The target is a PD-(D/E)XK endonuclease-like domain-containing protein, or possibly one domain of it, from a Candidatus Woesearchaeota archaeon. Its binding site joins a helix and loop near the N-terminus with a helical stretch near the C-terminus, and a 64-residue minibinder meets it with its second and third helices and its tail.

Target sequence: MVYRFSPSSLSLLKECERCFWLAFNKGIKRPEGIFSSLPMGVDMALKKHFDAYRGKGSVPPVLRGLSVRLFDNMEVLSVWRNNFKGVSWKDAEGNVLRGAVDDLLEKNGKLIILDYKTRGFPLKEDASSYYQDQLDIYSFLLVKNGYAVEDYAYLLYYYPSKAHENGDLDFTKELVKMNVDAGNAEKILSKALRVLKGEMPASSETCGWCAWLKVCTKNAAQLK

Starting binder: MKYVEKLLKFMQEGVKNKDPKGFIKALSKLYRYAKYNGEFPKSERAELFKLIKEFEKFKKVPFD

Co-folded model of the target and the binder:
């Protein structure tokens, strides 16, 4: 069987192996979260903001201390930003990994991943670790497509922080540097394939969907 | 008709018509309802149990 993976589908493996196995092998998908249009709209505005600086050959203020350039091949970037195309790789068995990147920086001939993280609230101290696998997968994809990639990436957090008397909103910008390891993506893919080729795994104790289903199948029997 | 009762009927149709996507869609809505509103009536939970067991037989996969 040939599988198609993305960073989001592989994040499910970490959340609950049973949900992951059921989605891929039985077409039984856990409830999806609600998509919010505001983060999508902010991401589009940020892309336009960065692209304006890219066109001038300069960097936005948030990047000024870093001695980087914006990746300036817009033909390539527009493809890699496209959710239906993205950056992809196929293994020897024909399994596909694909992901869409937000932006790229360049320093000393190497690409640096820049990922926009629009939020409603400030970060908690360890929140960036939630995005580690995504960044490692992007690094892996770019390396497999023949690019030299730095061993670090940036998360650019944006969140509203102040409302002015006239109603204008200020956003706080926070740039977080993360080490990345394309080898972790290989480990994630290897585990994903091992799980999918095996028997249905146990549910995660932290999976609310599986826990709820278990209650429904036990409590109804007790209530006869 | 109550919302939970309507969802259970959609799940019944899913089993009857061998429509796993329709069944899971209704079940997912019921999960969200229960998450936000807490538990629902005992008779409706009993019906949900029966439907889940019928679906498990149909798809040959246990949920418990």
């Amino acid at each position: 069987m040939v599988y198609r993976f993305s960073p989001s589908s592989l994040s499910l493996l970490k959340e609950c192996e049973r949900c992951f196995w059921l989605a891929f092998n039985k077409g039984i998908k856990r409830p999806e979260g609600i998509f919010s249009s505001l983060p999508m709209g902010v991401d589009m505005a940020l892309k336009k903001h960065f692209d304006a600086y890219r066109g001038k050959g300069s960097v936005p203020p948030v990047l000024r201390g870093l001695s980087v350039r914006l990746f300036d091949n817009m033909e390539v970037l527009s493809v890699w930003r496209n959710n239906f195309k993205g950056v992809s790789w196929k293994d020897a068995e024909g399994n596909v990994l694909r992901g869409a990147v937000d932006d790229l920086l360049e320093k000393n001939g190497k690409l640096i991943i820049l990922d926009y993280k629009t939020r409603g609230f400030p970060l908690k101290e360890d929140a960036s670790s939630y995005y580690q696998d995504q960044l490692d997968i992007y690094s892996f994809l770019l390396v497999k497509n023949g690019y030299a990639v730095e061993d670090y990436a940036y998360l650019l957090y944006y969140y509203p922080s102040k409302a002015h008397e006239n109603g204008d909103l200020d956003f706080t910008k926070e740039l977080v540097k993360m080490n990345v390891d394309a080898g972790n993506a290989e480990k994630i893919l290897s585990k994903a394939l091992r799980v999918l080729k095996g028997e249905m795994p146990a549910s995660s104790e932290t999976c609310g969907w599986c826990a709820w289903l278990k209650v429904c199948t036990k409590n109804a029997a007790q209530l006869k | 008709m109550k919302y939970v009762e309507k969802l259970l009927k959609f799940m019944q149709e899913g089993v009857k018509n061998k429509d796993p996507k329709g069944f899971i869609k209704a079940l997912s809505k019921l999960y969200r309802y229960a998450k936000y509103n807490g538990e629902f009536p005992k008779s409706e939970r009993a019906e949900l149990f029966k439907l889940i067991k019928e679906f498990e037989k149909f798809k040959k996969v246990p949920f418990d």

All structures and outcomes here come from computational prediction of the interface, not from measurement.

## Trial 1: F49W

The F49W variant's affinity is estimated to be far lower than that of the starting design, the current lead. Phe49, in the binder's third helix, rests against the target's Thr217 and Ala220. The variant cannot be placed reliably, perhaps because tryptophan is too bulky here.

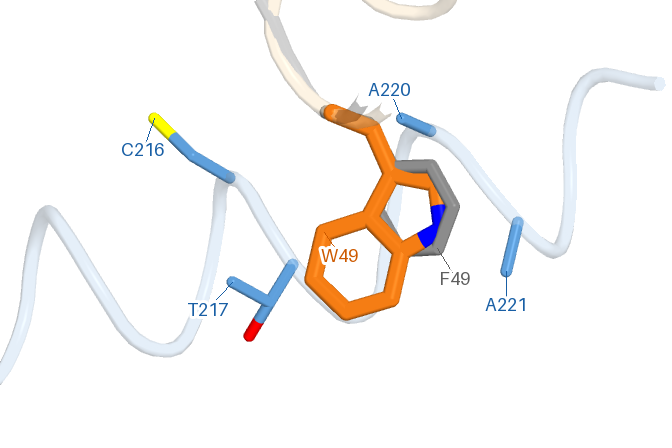
F49W laid onto the earlier design's pose near target Cys216, Thr217 and Ala220, with the old side chain gray, the new one orange and target residues blue. Throughout, dashed lines are the polar contacts of just the one model drawn; the discussion ignores those that don't recur across predictions.

## Trial 2: P62A

When introduced into this binder, P62A is predicted to impair binding. Pro62 in the tail touches the target's Met200, whereas the alanine variant has no dependable binding mode. Proline's ring may both supply that contact and stiffen the tail.

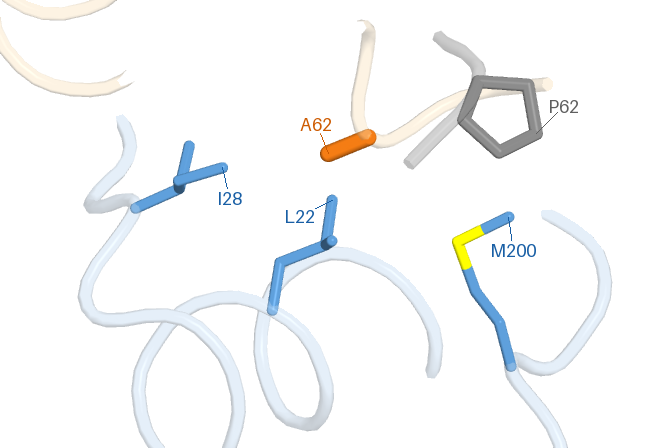
P62A with target Leu22, Ile28 and Met200.

## Trial 3: F49K

Seemingly, the F49K variant's predicted affinity is much lower than the current lead's. A flexible, charged chain replaces the ring lying on the target's Thr217 and Ala220, and the placement becomes uncertain. Taken with F49W, this suggests a need for a nonpolar group of about phenylalanine's size.

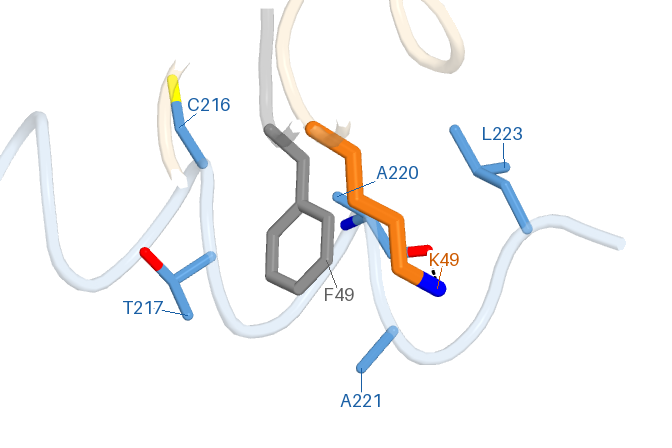
F49K with target Cys216, Thr217, Ala220 and Leu223.

## Trial 4: A46S+K60P

If A46S+K60P were made, binding would be expected to suffer badly. Neither Ala46 in the binder's third helix nor Lys60 in its tail touches the target consistently, yet the variant has no clear docking position. Contacts do not explain this, and the two effects cannot be separated.

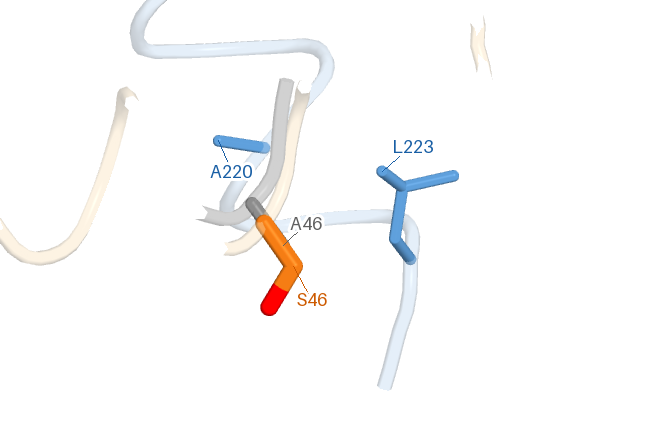
A46S with target Ala220 and Leu223.

## Trial 5: D64N

The D64N variant's affinity is estimated to be higher than the current lead's. The binder's last residue, Asp64, only grazes the target's Arg18, Lys214 and Thr217, while Asn64 hydrogen-bonds to Thr217 through its own backbone. Removing a negative charge beside the terminal carboxylate may help the tail settle. D64N is carried forward.

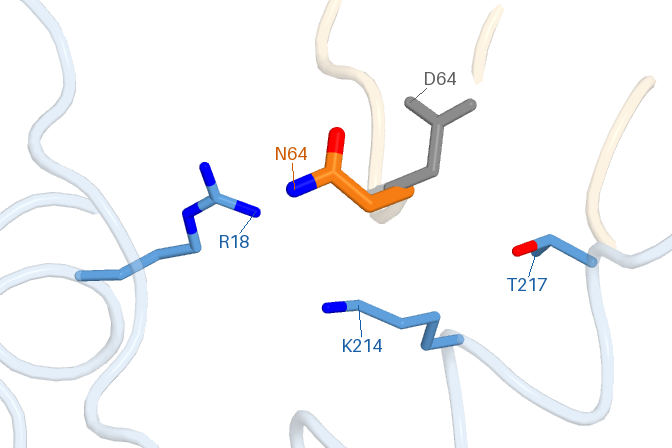
D64N with target Arg18, Lys214 and Thr217.

## Trial 6: F63W

In this binder, F63W is predicted to impair binding severely. Phe63 in the tail lies against the target's Ile28 and Leu213. Trp63 keeps both, adds Arg18, Leu22 and Trp209, and hydrogen-bonds to Arg18 through its backbone.

However, the binder shifts. Its Ser28 gains the target's Trp209, but its Ile24, Leu27 and Ala34 lose Ile28, Trp209 and Trp212, respectively. The larger ring apparently makes room at the second helix's expense.

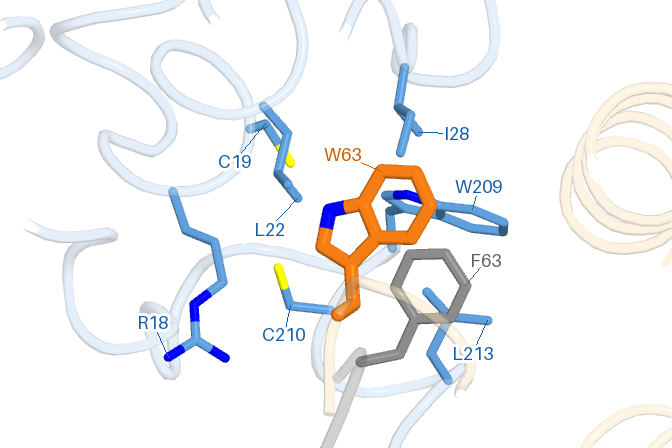
F63W with target Arg18, Leu22, Ile28, Trp209 and Leu213.

## Trial 7: Y31L

The Y31L variant appears to have a far lower computed affinity than the current lead. Tyr31, in the binder's second helix, nestles among the target's Pro31, Gly208, Trp209 and Trp212 and hydrogen-bonds to the Trp209 backbone. Leucine offers neither the aromatic face nor the hydroxyl, and no trustworthy complex emerges.

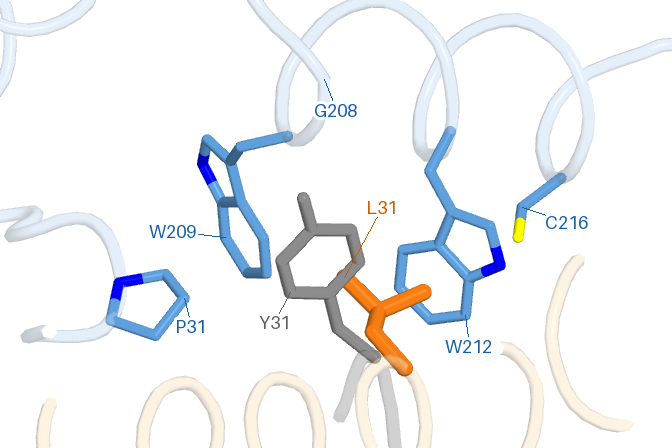
Y31L laid onto the earlier design's pose, with target Pro31, Gly208, Trp209 and Trp212.

## Trial 8: I24Q

If I24Q were made, predicted binding would probably be about the same. Ile24 in the binder's second helix touches the target's Ile28. Gln24 keeps this contact and hydrogen-bonds to the backbone of Gly27 and Lys29, gains that may merely repay the cost of drawing an amide out of water. The current lead keeps isoleucine.

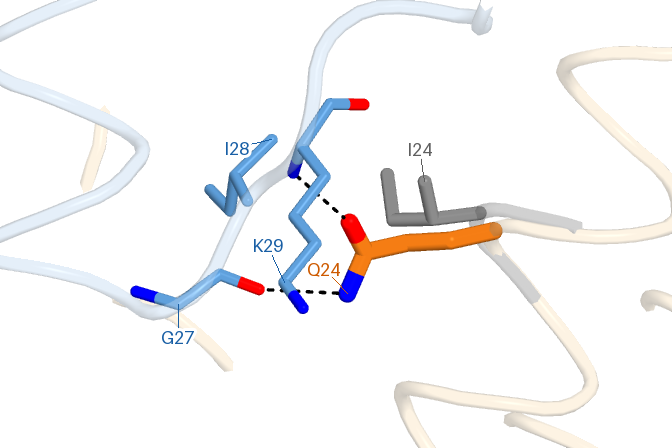
I24Q with target Gly27, Ile28 and Lys29.

## Trial 9: F55A

The estimated affinity of the F55A variant falls far below the current lead's. Phe55 in the binder's third helix covers the target's Ile28, and with alanine the binder's position is unresolved. A methyl group is probably too short to shield this nonpolar residue.

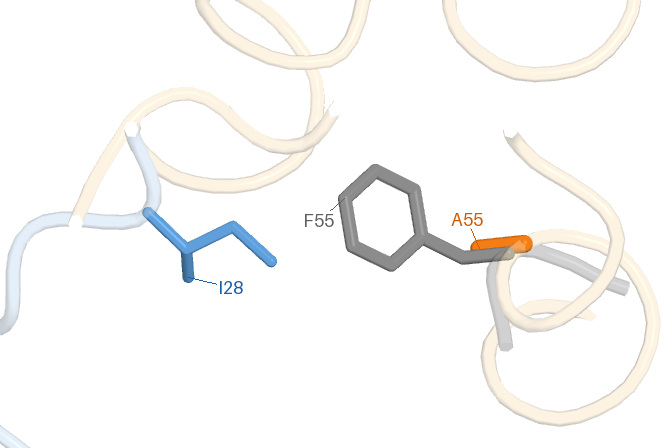
F55A laid onto the earlier design's pose, with target Ile28.

## Trial 10: I52L

Introducing I52L is predicted to improve binding. Ile52 in the binder's third helix contacts the target's Thr217, while Leu52 reaches Cys216 as well. Leucine branches farther from the backbone, which plausibly suits both this surface and the helix. I52L joins D64N in the current lead.

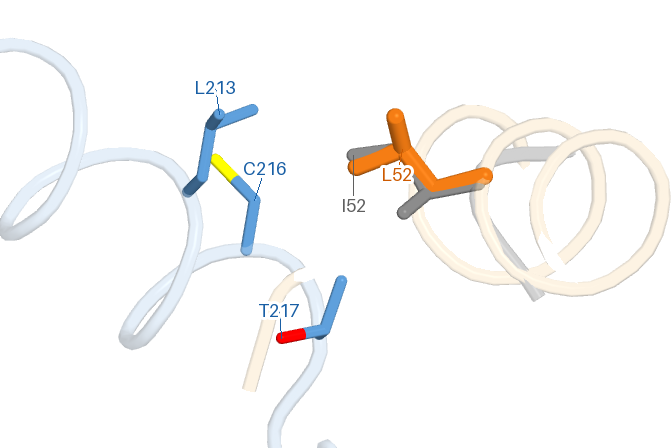
I52L with target Leu213, Cys216 and Thr217.

## Trial 11: V61I+F63V

Seemingly, V61I+F63V has a much lower modelled affinity than the current lead. In the tail, Val61 touches the target's Leu22, Lys26 and Ile28, but Ile61 keeps only Ile28. Phe63 spans Ile28, Leu213 and Thr217, but Val63 keeps only Thr217. The binder's Leu52 and Lys53 also lose Thr217, and its Phe55 loses Ile28. Either replacement could be loosening the tail and third helix.

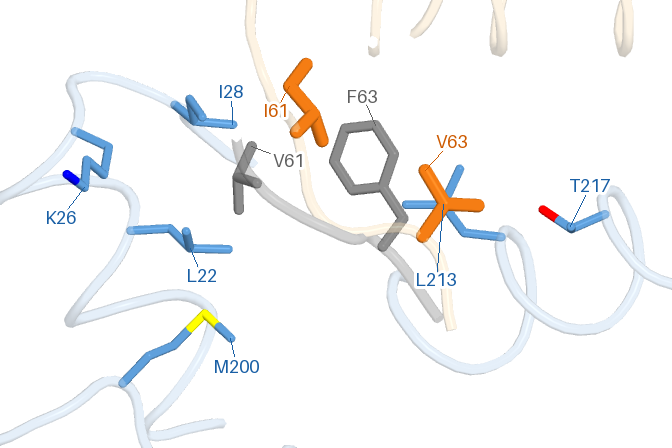
V61I+F63V with target Leu22, Lys26, Ile28, Leu213 and Thr217.

## Trial 12: Y31P+F55R

With Y31P+F55R, binding would be expected to weaken sharply. The binder loses both its ring beside the target's Trp209 and Trp212 and its ring on Ile28, and no credible arrangement is found. Proline may disrupt the second helix and arginine may suit nonpolar Ile28 poorly, though neither is tested alone.

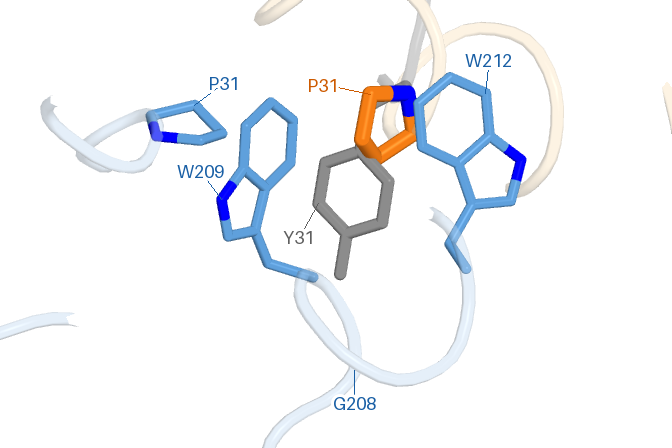
Y31P laid onto the earlier design's pose, with target Pro31, Gly208, Trp209 and Trp212.

## Trial 13: R32Y+F63M

The R32Y+F63M variant's affinity is estimated to be lower than the current lead's. In the binder's second helix, Tyr32 preserves Arg32's hydrogen bond to the backbone of the target's Glu32 and adds contact with Pro31. Met63, however, loses Ile28 and only brushes Leu213 and Thr217, while the binder's Lys53 leaves Thr217. Poorer tail packing is a plausible cause, but it is not isolated.

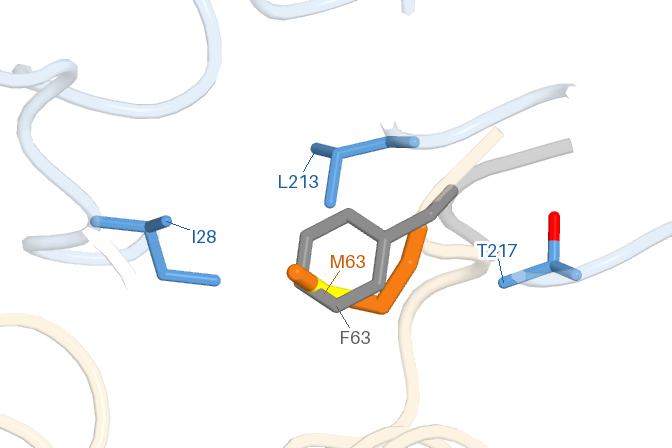
F63M with target Ile28, Leu213 and Thr217.

## Trial 14: R32L+F63L

Introduced together, R32L+F63L are predicted to impair binding. Leu32 trades the hydrogen bond to the target's Glu32 for contact with Pro31, and Leu63 loses Ile28 and merely skims Leu22, Leu213 and Thr217.

The binder moves: its Phe49 gains Cys216 and Leu223 and its Lys53 bonds to the Leu223 backbone, but its Leu30 and Ala34 leave Trp212 and its Leu48 leaves Cys216. Either replacement may contribute, although the variants at position 63 all suggest that phenylalanine's shape fits best.

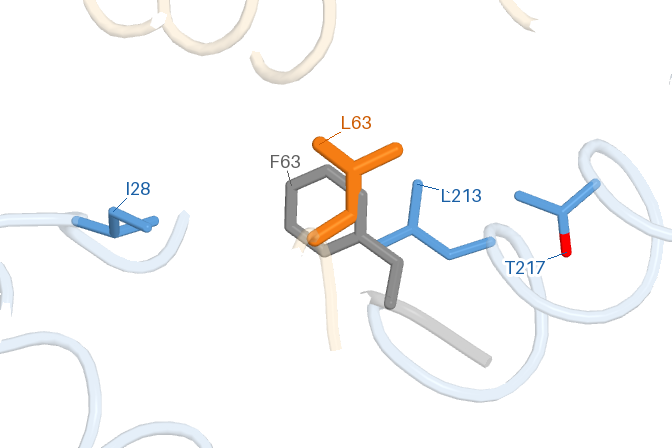
F63L with target Ile28, Leu213 and Thr217.

## Trial 15: V61A

The V61A variant's computed affinity appears far lower than the current lead's. Val61 sits against the target's Leu22, Lys26 and Ile28, and trimming it to alanine leaves the docking in doubt. Valine's compact branch may be what seats the tail.

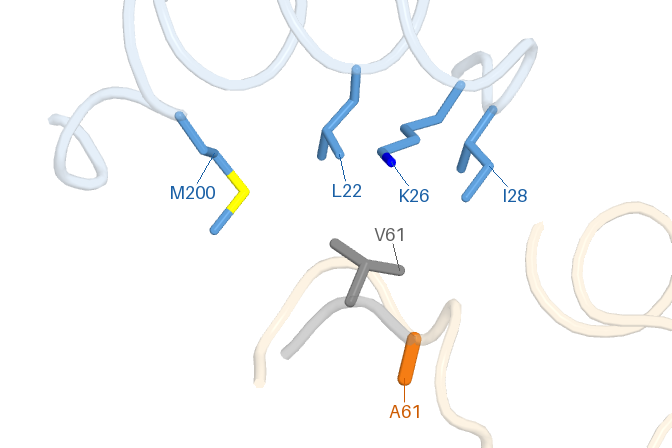
V61A with target Leu22, Lys26, Ile28 and Met200.

## Trial 16: S28Q+A34T

If S28Q+A34T were made, predicted binding would probably improve. In the binder's second helix, Ser28 touches only the target's Pro31, whereas Gln28 also contacts Arg30 and Trp209 and hydrogen-bonds to the backbone of Lys29 and Arg30. Thr34 makes slighter contact with Trp212 than Ala34 does, and the binder's Asn64 gains a hydrogen bond to the Thr217 backbone. Glutamine's reach is an appealing explanation, but neither replacement can be credited separately. Both are kept.

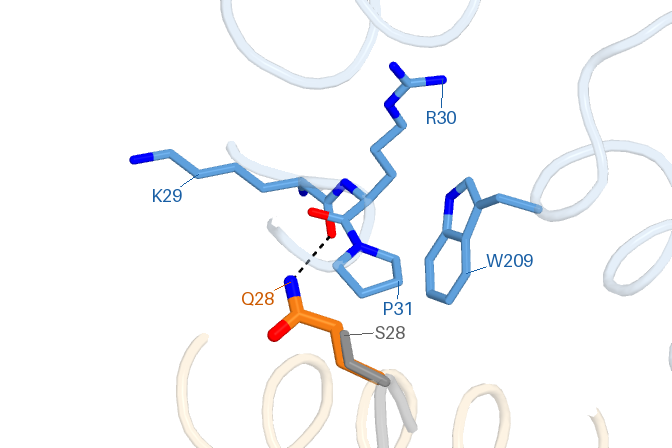
S28Q with target Lys29, Arg30, Pro31 and Trp209.

## What the predictions favor

The best design combines S28Q+A34T+I52L+D64N. It has a confidently modelled interface and is predicted to bind far better than the starting binder.

Final binder: MKYVEKLLKFMQEGVKNKDPKGFIKALQKLYRYTKYNGEFPKSERAELFKLLKEFEKFKKVPFN

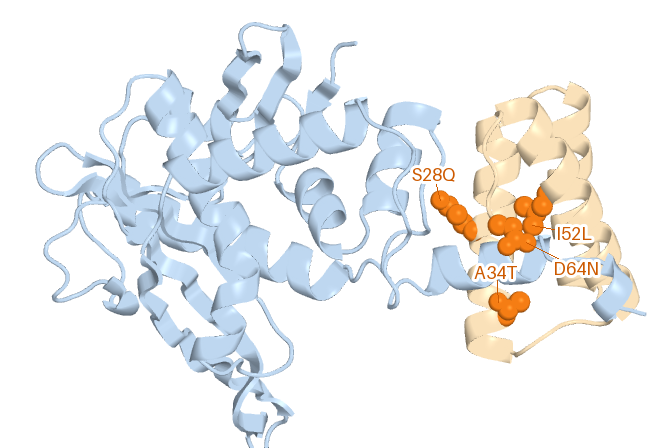
The whole final complex, with the target pale blue, the binder pale orange and side chains that differ from the start as orange spheres.

The predictions favor a binder built around closely fitted aromatic rings: Tyr31 beside the target's Trp209 and Trp212, Phe49 on Thr217 and Ala220, Phe55 on Ile28, and Phe63 across Ile28, Leu213 and Thr217. Smaller nonpolar binder residues fill the gaps, with Leu52 on Cys216 and Thr217, Val61 on Leu22 and Ile28, and Pro62 on Met200. Leu27, Leu30 and Leu48 also cover Trp212, though they are never varied.

At the edges, the models favor neutral amides that reach the target's backbone: Asn64 and, in company with Thr34, Gln28. Position 24 accepts isoleucine or glutamine.

They disfavor tryptophan at binder positions 49 and 63, lysine at 49, loss of the ring at 31, and alanine at 55, 61 or 62. Proline in the second helix and aliphatic residues at 63 also fare poorly, though they are tested only in pairs. An added contact appears most useful when the rest of the interface stays seated.